# Substitutions in a nanobody modelled against a dehydratase medium subunit

The target was the propanediol/glycerol family dehydratase medium subunit.

Target sequence: MELTNELIEQITRLVVKELNKKAPIINKDDSDNKQYDSIFRDIQKSKRGMNRKEVVIGIGPAFGNVIKKTINDLEHVKVIKEIMAGIEEEGMLPRVIRVNKTSDVAFIGKEAANMSGSGVSIGIQSKGTAIIHQRDLYPLTNLELFPQAPLLTLDIYRQIGKNAARYAKGVQVKPIESKNDFTVRAKYQVKAALMHTRETEFVVTAKNSVDIGLI

Starting nanobody (VHH), numbered sequentially along the chain: EVQLLESGGGEVQPGGSLRLSCAASGFSISDQAMSWYRQAPGKQREWVSTIGQFGGLYYAESVKGRFTISRDNAKNTLYLQMSSLRAEDTAVYYCAAPNPNFLGSRRMDEEGYLYWGQGTLVTVKP

Predicted complex (target, then binder):
């Protein structure tokens, strides 16, 4: 059989594709850091997305690792799946990254927005506090903020995904009705502080964000 | 081993309909995005439609309103219902599945699809 340049190129592409199936699961820069049982897989160092339909969900440093449920006992896997489903229902593409450099929900959201192909993101802390953010906003502002994590249900997280996708499309968005319930805040304030302190222990200020897969 | 097998192609008159199937083995189609691509003679392969991991439906502008992507998780089979077919829809149609290790980062890019079927030919007569 005679080998042509086209055949050689095809074989080369197939070999490259096979080698790419073995791409590293863990970012090389993260190999010296704490290793904990995780319900999410680190895939690769995050890059700014090129697809304008993309909405990035930024998770905090401890999300799905040592901490696996929100403050009101919602499983992190279920929370992320609901947010992603909300984004898909609006015709946008979800992507999850871990933000390692901060545990502040606004800066998590801003980092995710910088990585997002649409420029719109969702940031979420391990305790469940969430934000919808946008690349062109200052870090300590937001499109929507959900500060009372104990009041957030799976249905609300799904609506957060839907709204983020709507902001990304530039269509009219009905903000999610928020409650300020002082009795809920008082009841959970110690647990919220402890969960936030625990998550802050995993902050590495110079560490890049990492793309996340579901296990 | 991951395998994708397309079927349902054939000849059809303009305005007609066909339903393409893609039987998947070696993985569950409910666990990731699935796409249809097509390649007309002498042209580059182009994206047609995607069904997302959570049921999101995406279509190229050229097929929107005429094609419907769906899947049957029990049969592990992806479908493309094509209606109002036109001469420009003549192509080999491929189903594609992404590498599971790249969830969320390359879902819509052709480079993120590592598993491709052999293709099924759709010919729309002039």
């Amino acid at each position: 059989m005679e080998l042509t340049n086209e055949l050689i190129e095809q074989i080369t592409r197939l070999v490259v594709k096979e080698l790419n199936k073995k791409a590293p699961i863990i970012n090389k820069d993260d190999s010296d850091n704490k290793q904990y049982d995780s319900i999410f897989r680190d895939i690769q160092k995050s890059k700014r997305g090129m697809n304008r339909k993309e909405v990035v969900i930024g998770i905090g440093p401890a999300f799905g690792n040592v901490i696996k449920k929100t403050i009101n006992d919602l499983e992190h896997v279920k929370v992320i799946k609901e947010i992603m489903a909300g984004i898909e229902e609006e015709g946008m593409l979800p992507r999850v990254i871990r933000v390692n450099k901060t545990s502040d929900v606004a800066f998590i959201g801003k980092e995710a927005a910088n990585m997002s192909g649409s420029g719109v993101s969702i940031g979420i802390q391990s305790k469940g506090t969430a934000i919808i953010h946008q690349r062109d906003l200052y870090p300590l502002t937001n499109l929507e903020l959900f500060p009372q994590a104990p009041l957030l249900t799976l249905d609300i997280y799904r609506q957060i995904g839907k709204n983020a996708a709507r902001y990304a499309k530039g269509v009219q968005v009905k903000p999610i009705e928020s409650k300020n319930d002082f009795t809920v805040r008082a009841k959970y304030q110690v647990k919220a502080a402890l969960m936030h302190t625990r998550e802050t222990e995993f902050v590495v200020t110079a560490k890049n964000s990492v793309d996340i897969g579901l296990i | 081993e991951v395998q994708l097998l397309e079927s349902g192609g054939g000849e059809v008159q303009p305005g007609g309909s066909l339903r393409l199937s893609c039987a998947a083995s070696g993985f569950s189609i409910s666990d990731q995005a699935m796409s249809w691509y097509r390649q007309a003679p002498g042209k580059q392969r182009e994206w047609v439609s995607t069904i997302g991991q959570f049921g999101g439906l995406y279509y190229a502008e050229s097929v929107k309103g005429r094609f419907t992507i769906s899947r049957d998780n029990a049969k592990n089979t992806l479908y493309l219902q094509m209606s109002s077919l036109r001469a420009e829809d003549t192509a080999v149609y491929y189903c594609a599945a992404p590498n599971p290790n790249f969830l969320g980062s390359r879902r819509m890019d052709e480079e993120g699809y590592l598993y491709w079927g052999q293709g099924t030919l759709v010919t729309v007569k002039p």

All structures were predicted, and every statement about binding was inferred from them rather than measured.

## 1. R107G

R107G, in the binder's CDR3, strengthened the modelled interaction. Both arginine and glycine only grazed target Leu93, but the binder shifted position. Its Leu103 now packed against target Met84, and its Ser105 hydrogen-bonded to target Glu88 and the backbone of target Pro94. Removing the long, charged side chain may have let the loop settle. This mutant became the template, the design on which further substitutions were made.

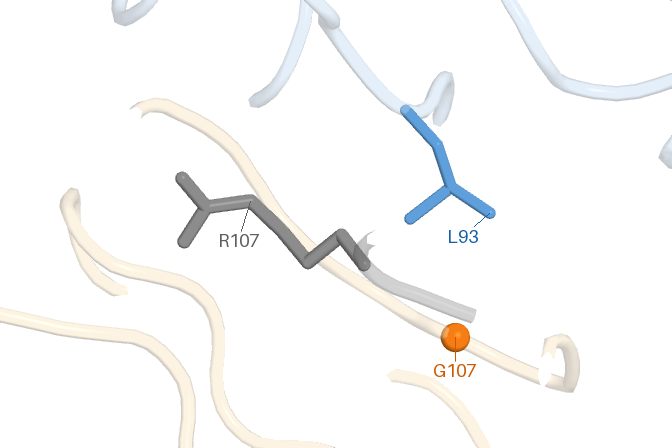
R107G beside target Leu93, with the old binder laid onto the new pose, the old side chain gray, the new one orange and the target blue. In every panel, a dashed line is a polar contact in that particular model; the discussion ignores those that don't recur across predictions.

## 2. S105A

S105A was expected to hurt binding. In the template, this CDR3 serine hydrogen-bonded to target Glu88 and paired its backbone with that of target Pro94. Alanine made neither bond and merely brushed target Leu93 and Pro94. The hydroxyl may therefore have helped to position the backbone as well.

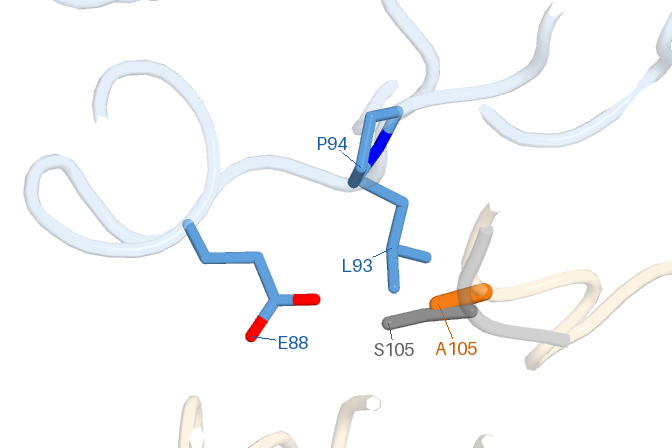
S105A with target Glu88, Leu93 and Pro94.

## 3. G52F+G56H

With G52F+G56H in CDR2, the modelled interaction became much weaker. Binder Gly52 had lain just within reach of target Glu88, to which binder Gly56 gave a backbone hydrogen bond. The mutant could not be placed reliably. Crowding around the glutamate was a plausible cause, although the effects of the two substitutions could not be separated.

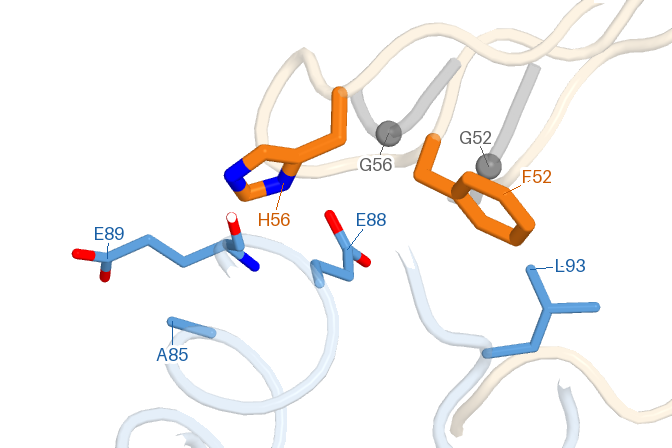
G52F+G56H with target Ala85, Glu88, Glu89 and Leu93.

## 4. F54Y

F54Y, in CDR2, sharply weakened the modelled interaction. The contacts did not explain this: either ring lay against target Lys81, Met84, Ala85 and Glu88, and the backbone hydrogen bond to Glu88 remained. The added hydroxyl may have been poorly accommodated on this helix face.

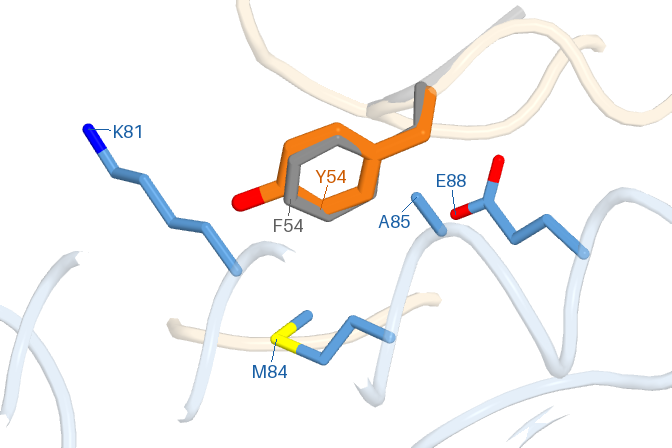
F54Y against target Lys81, Met84, Ala85 and Glu88.

## 5. F54Y+L103M

The combination F54Y+L103M was expected to hurt binding severely, and yielded no dependable pose. In the template, binder Phe54 covered the target helix, while binder Leu103 nestled among target Phe40, Met84, Val96, Ile212, Gly213 and Leu214, its backbone bonded to that of Ile212. Because F54Y was already very unfavorable alone, the contribution of methionine remained unclear.

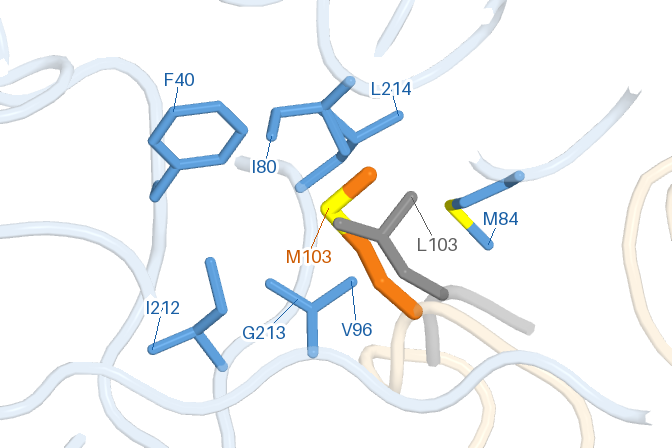
L103M among target Phe40, Ile80, Met84, Val96 and Ile212 to Leu214.

## 6. L103E

The modelled interaction was far weaker with L103E. The CDR3 leucine had occupied a largely nonpolar patch around target Phe40, Val96 and Ile212, whereas the glutamate mutant had no reliable placement. Burying a carboxylate there would probably strip it of water without supplying a compensating charge.

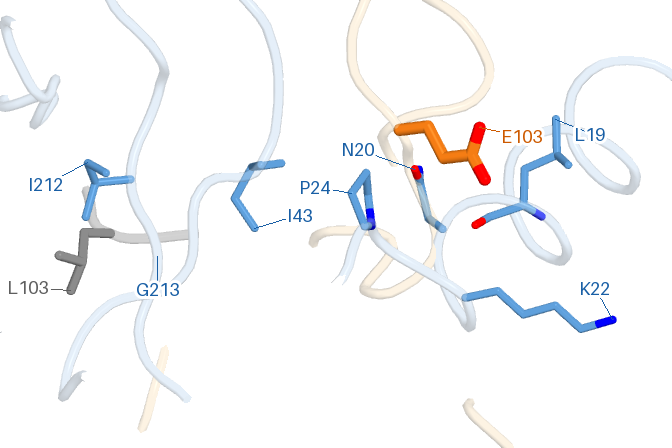
L103E laid onto the template's pose, with target residues including Ile43, Ile212 and Gly213.

## 7. N99Y+R106F

N99Y+R106F, both in CDR3, was expected to help binding. Binder Tyr99 packed against target Ile43, where asparagine had made no lasting contact. Binder Phe106 only skimmed target Gln44, Asn51, Arg95 and Asp211, but it removed a positive charge near Arg95, possibly relieving repulsion.

Elsewhere, binder Pro100 gained a backbone hydrogen bond to target Arg41, and binder Phe102 settled against target Arg95 and Asp211, although binder Ser105 lost its bond to target Glu88. Neither substitution could be credited alone, and both entered the template.

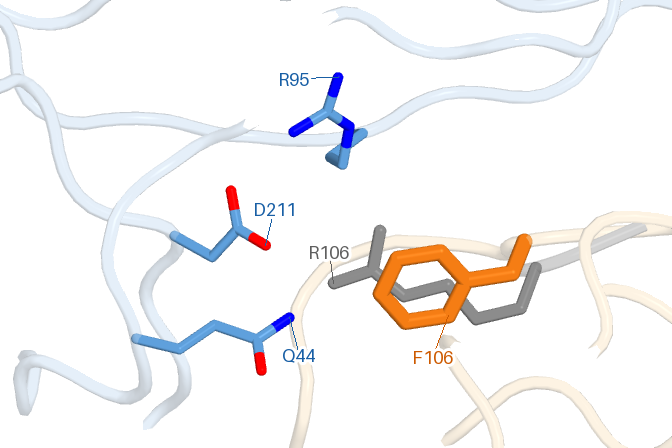
R106F near target Gln44, Arg95 and Asp211.

## 8. F54H+F102E

F54H+F102E greatly weakened the modelled interaction and left the pose uncertain. Binder Phe54 had rested on the target helix, and binder Phe102 on target Ile43, Arg95 and Asp211. Polar replacements probably sacrificed nonpolar packing, and the glutamate might also have been repelled by Asp211. Either substitution could have dominated.

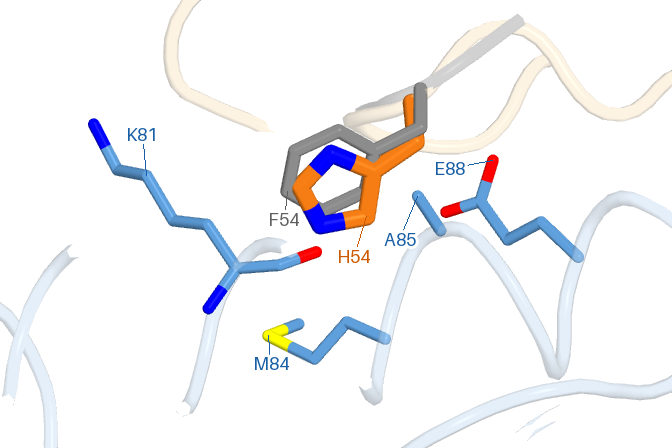
F54H laid onto the template's pose, beside target Lys81, Met84, Ala85 and Glu88.

## 9. F102L+G104I

For F102L+G104I, a large loss of binding was predicted. Binder Leu102 kept only the packing against target Ile43. Binder Ile104 pressed against target Arg95 and Asp211, whereas glycine had lightly touched target Met84, Pro94 and Arg95. The binder moved, separating its Tyr99 from target Ile43 and breaking the bond between its Pro100 and target Arg41. Together, the substitutions appeared to unseat CDR3.

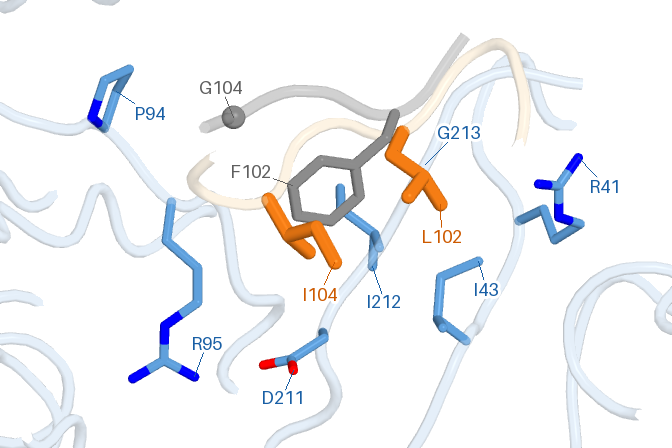
F102L+G104I with target residues including Arg41, Ile43, Arg95 and Asp211.

## 10. G104W

G104W made the modelled interaction much weaker. The CDR3 glycine had sat close to target Met84, Pro94 and Arg95 with little contact, and with tryptophan no trustworthy pose emerged. Sparse contacts around a glycine apparently did not mean that there was room for a large ring.

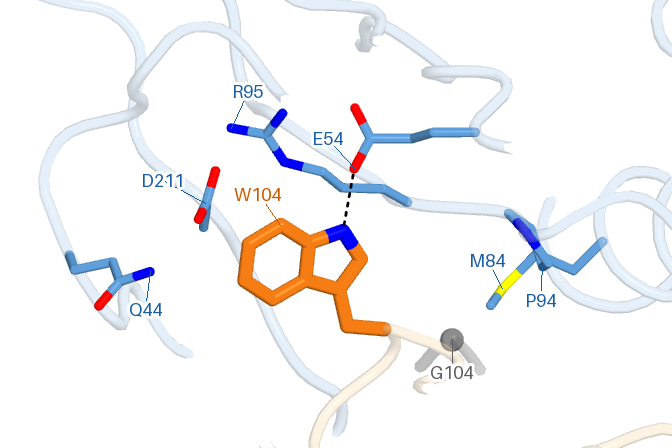
G104W with target Gln44, Glu54, Met84, Pro94, Arg95 and Asp211.

## 11. G52Q

G52Q was expected to hurt binding considerably. Binder Gly52 had made only glancing contact with target Glu88, yet glutamine left the complex without a credible arrangement. As with the earlier mutant containing phenylalanine here, added bulk may have distorted the CDR2 backbone that engaged Glu88.

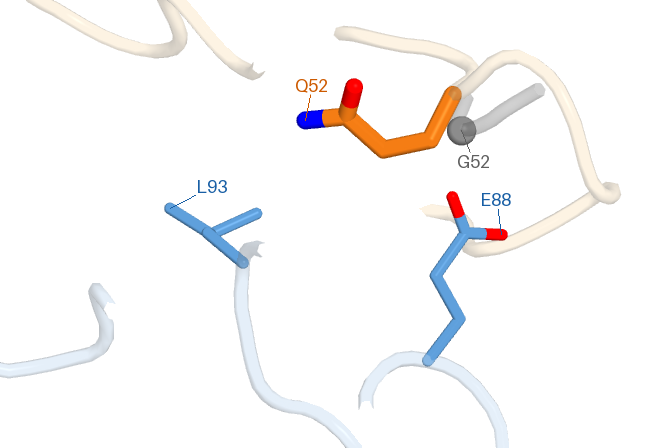
G52Q beside target Glu88 and Leu93.

## 12. F54V

With F54V, the modelled interaction weakened. Valine retained packing against target Met84, Ala85 and Glu88 and the backbone bond to Glu88, but no longer packed against target Lys81. Binder Gln53 gained contact with target Met84. The penalty was milder than that of tyrosine on the earlier template, suggesting that a small nonpolar side chain could partly replace the ring.

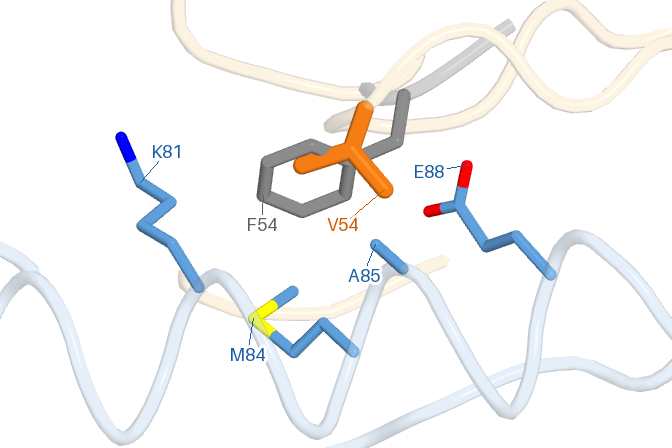
F54V against target Lys81, Met84, Ala85 and Glu88.

## 13. P100S+L103M

P100S+L103M weakened the modelled interaction substantially. Binder Ser100 lacked proline's backbone bond to target Arg41 and only grazed target Gly213 and Leu214. Binder Met103 lost leucine's nonpolar packing and its backbone bonds to target Val96 and Ile212, making only faint contact with target Gln44, Pro94 and Ile212. The pose changed, and binder Phe102 left target Arg95. Loss of the leucine anchor was a likely cause, but methionine was never tested alone.

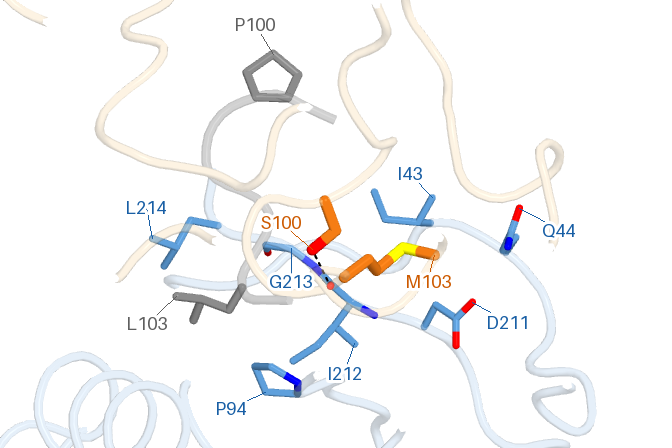
P100S+L103M, with the old binder laid onto the new pose, near target residues including Gln44, Pro94 and Ile212 to Leu214.

## 14. G104M

G104M was expected to hurt binding greatly. Glycine's light contacts with target Met84, Pro94 and Arg95 gave way to an unresolved pose. Flexible methionine thus fared poorly, like tryptophan and the isoleucine-containing mutant, suggesting that the loop needed glycine's small size or its backbone freedom.

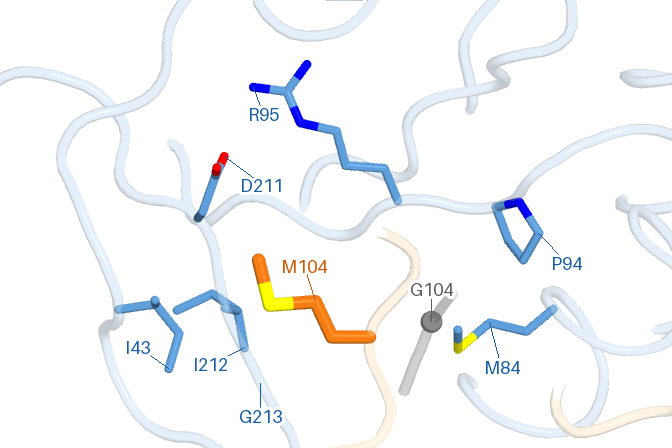
G104M with target residues including Met84, Pro94, Arg95 and Asp211.

## 15. Y99A

The modelled interaction grew stronger with Y99A, which was carried into the template. Alanine packed against target Ile43 as tyrosine had, so the contacts offered no clear explanation. The ring was apparently dispensable, and a methyl group may have fitted this part of CDR3 more easily.

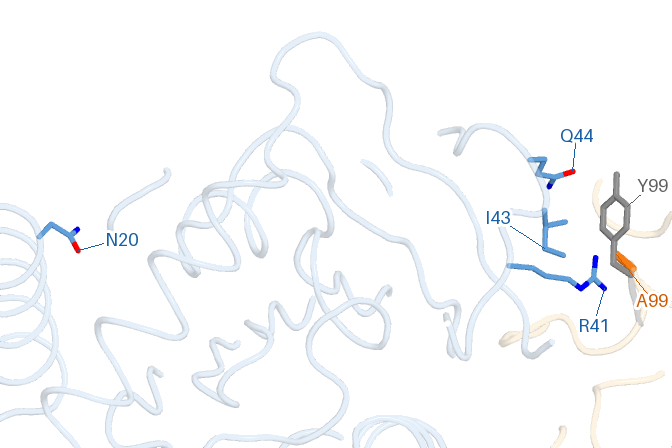
Y99A with target Asn20, Arg41, Ile43 and Gln44.

## 16. N101G+G112Y

N101G+G112Y, in CDR3, was expected to help binding. Binder Gly101 kept the backbone pairing with target Leu214 but gave up asparagine's packing on it. Binder Tyr112 both lay against and hydrogen-bonded to target Arg95, where glycine had made no persistent contact. A ring bearing a hydroxyl suits arginine's flat, polar end group, although neither substitution was tested separately.

Binder Ser105 also regained its bond to target Glu88 and packed against target Pro94. Binder Phe102 exchanged target Arg95 for Gln44, and binder Ala99 lost its packing with target Ile43. The mutant became the template.

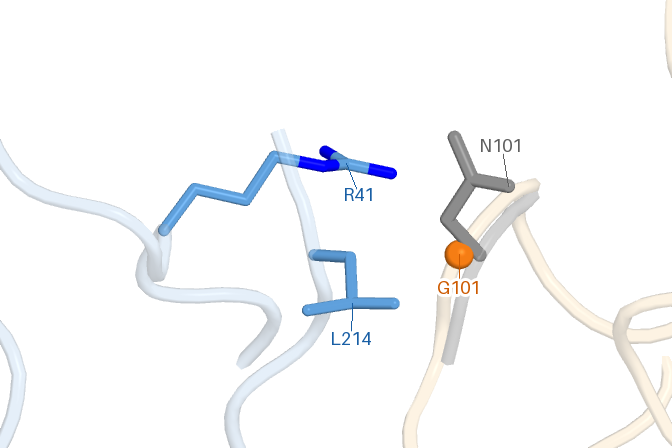
N101G beside target Arg41 and Leu214.

## 17. P100Q

P100Q left the modelled interaction essentially unchanged, and the template was retained. Glutamine preserved the backbone hydrogen bond to target Arg41, although binder Asp109 no longer packed against target Asn51. A bond made through the backbone could plausibly tolerate a different side chain, provided that the loop stayed in place.

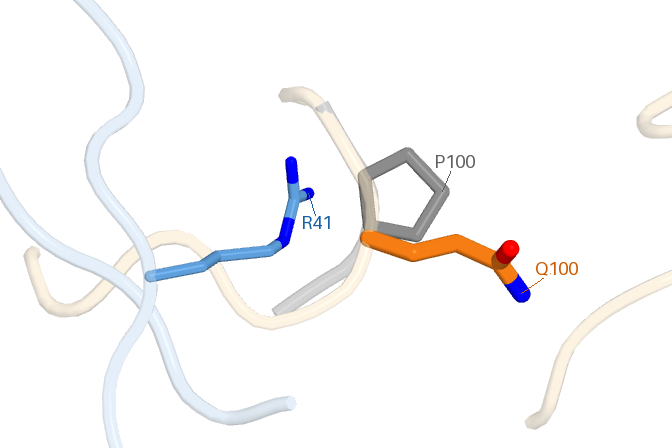
P100Q beside target Arg41.

## The preferred design and the target's requirements

The best design overall carried N99A+N101G+R106F+R107G+G112Y relative to the start, and its modelled interaction was far stronger, with a confidently predicted interface.

Final sequence: EVQLLESGGGEVQPGGSLRLSCAASGFSISDQAMSWYRQAPGKQREWVSTIGQFGGLYYAESVKGRFTISRDNAKNTLYLQMSSLRAEDTAVYYCAAPAPGFLGSFGMDEEYYLYWGQGTLVTVKP

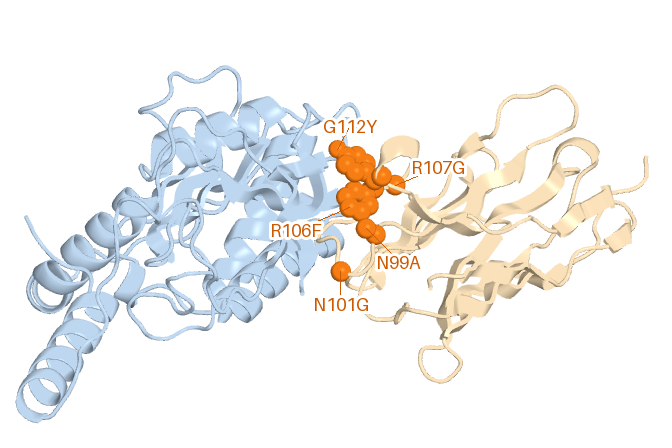
The final complex, with the target pale blue, the binder pale orange and the side chains that differ from the start as orange spheres.

The predictions favored a binder with nonpolar anchors in both CDR2 and CDR3. Binder Phe54 covered the target helix from Lys81 to Glu88 and was preferred to valine and, by a wide margin, to tyrosine. Binder Leu103 filled the patch around target Phe40, Met84, Val96 and Ile212, where glutamate was strongly disfavored. Binder Phe102 added aromatic packing against target Ile43, Gln44 and Asp211, although it was only ever replaced alongside another residue.

Hydrogen bonds surrounded these anchors. The binder backbone from Gln53 to Gly56 engaged target Glu88, while the CDR3 backbone bonded to target Arg41, Pro94, Val96, Ile212 and Leu214. At binder position 105, serine was preferred to alanine. Near target Arg95, the favored designs carried uncharged aromatic residues at binder positions 106 and 112, each introduced as part of a pair. Binder Tyr58 bonded to the backbone of target Met92, and binder Glu111 formed a salt bridge with target Lys47, but neither was varied.

Elsewhere, the predictions favored small binder residues: glycine at 52, 104 and 107, and alanine over tyrosine at 99. They weighed most clearly against bulk at 52 or 104 and against added polarity or charge at the anchors, 54 and 103.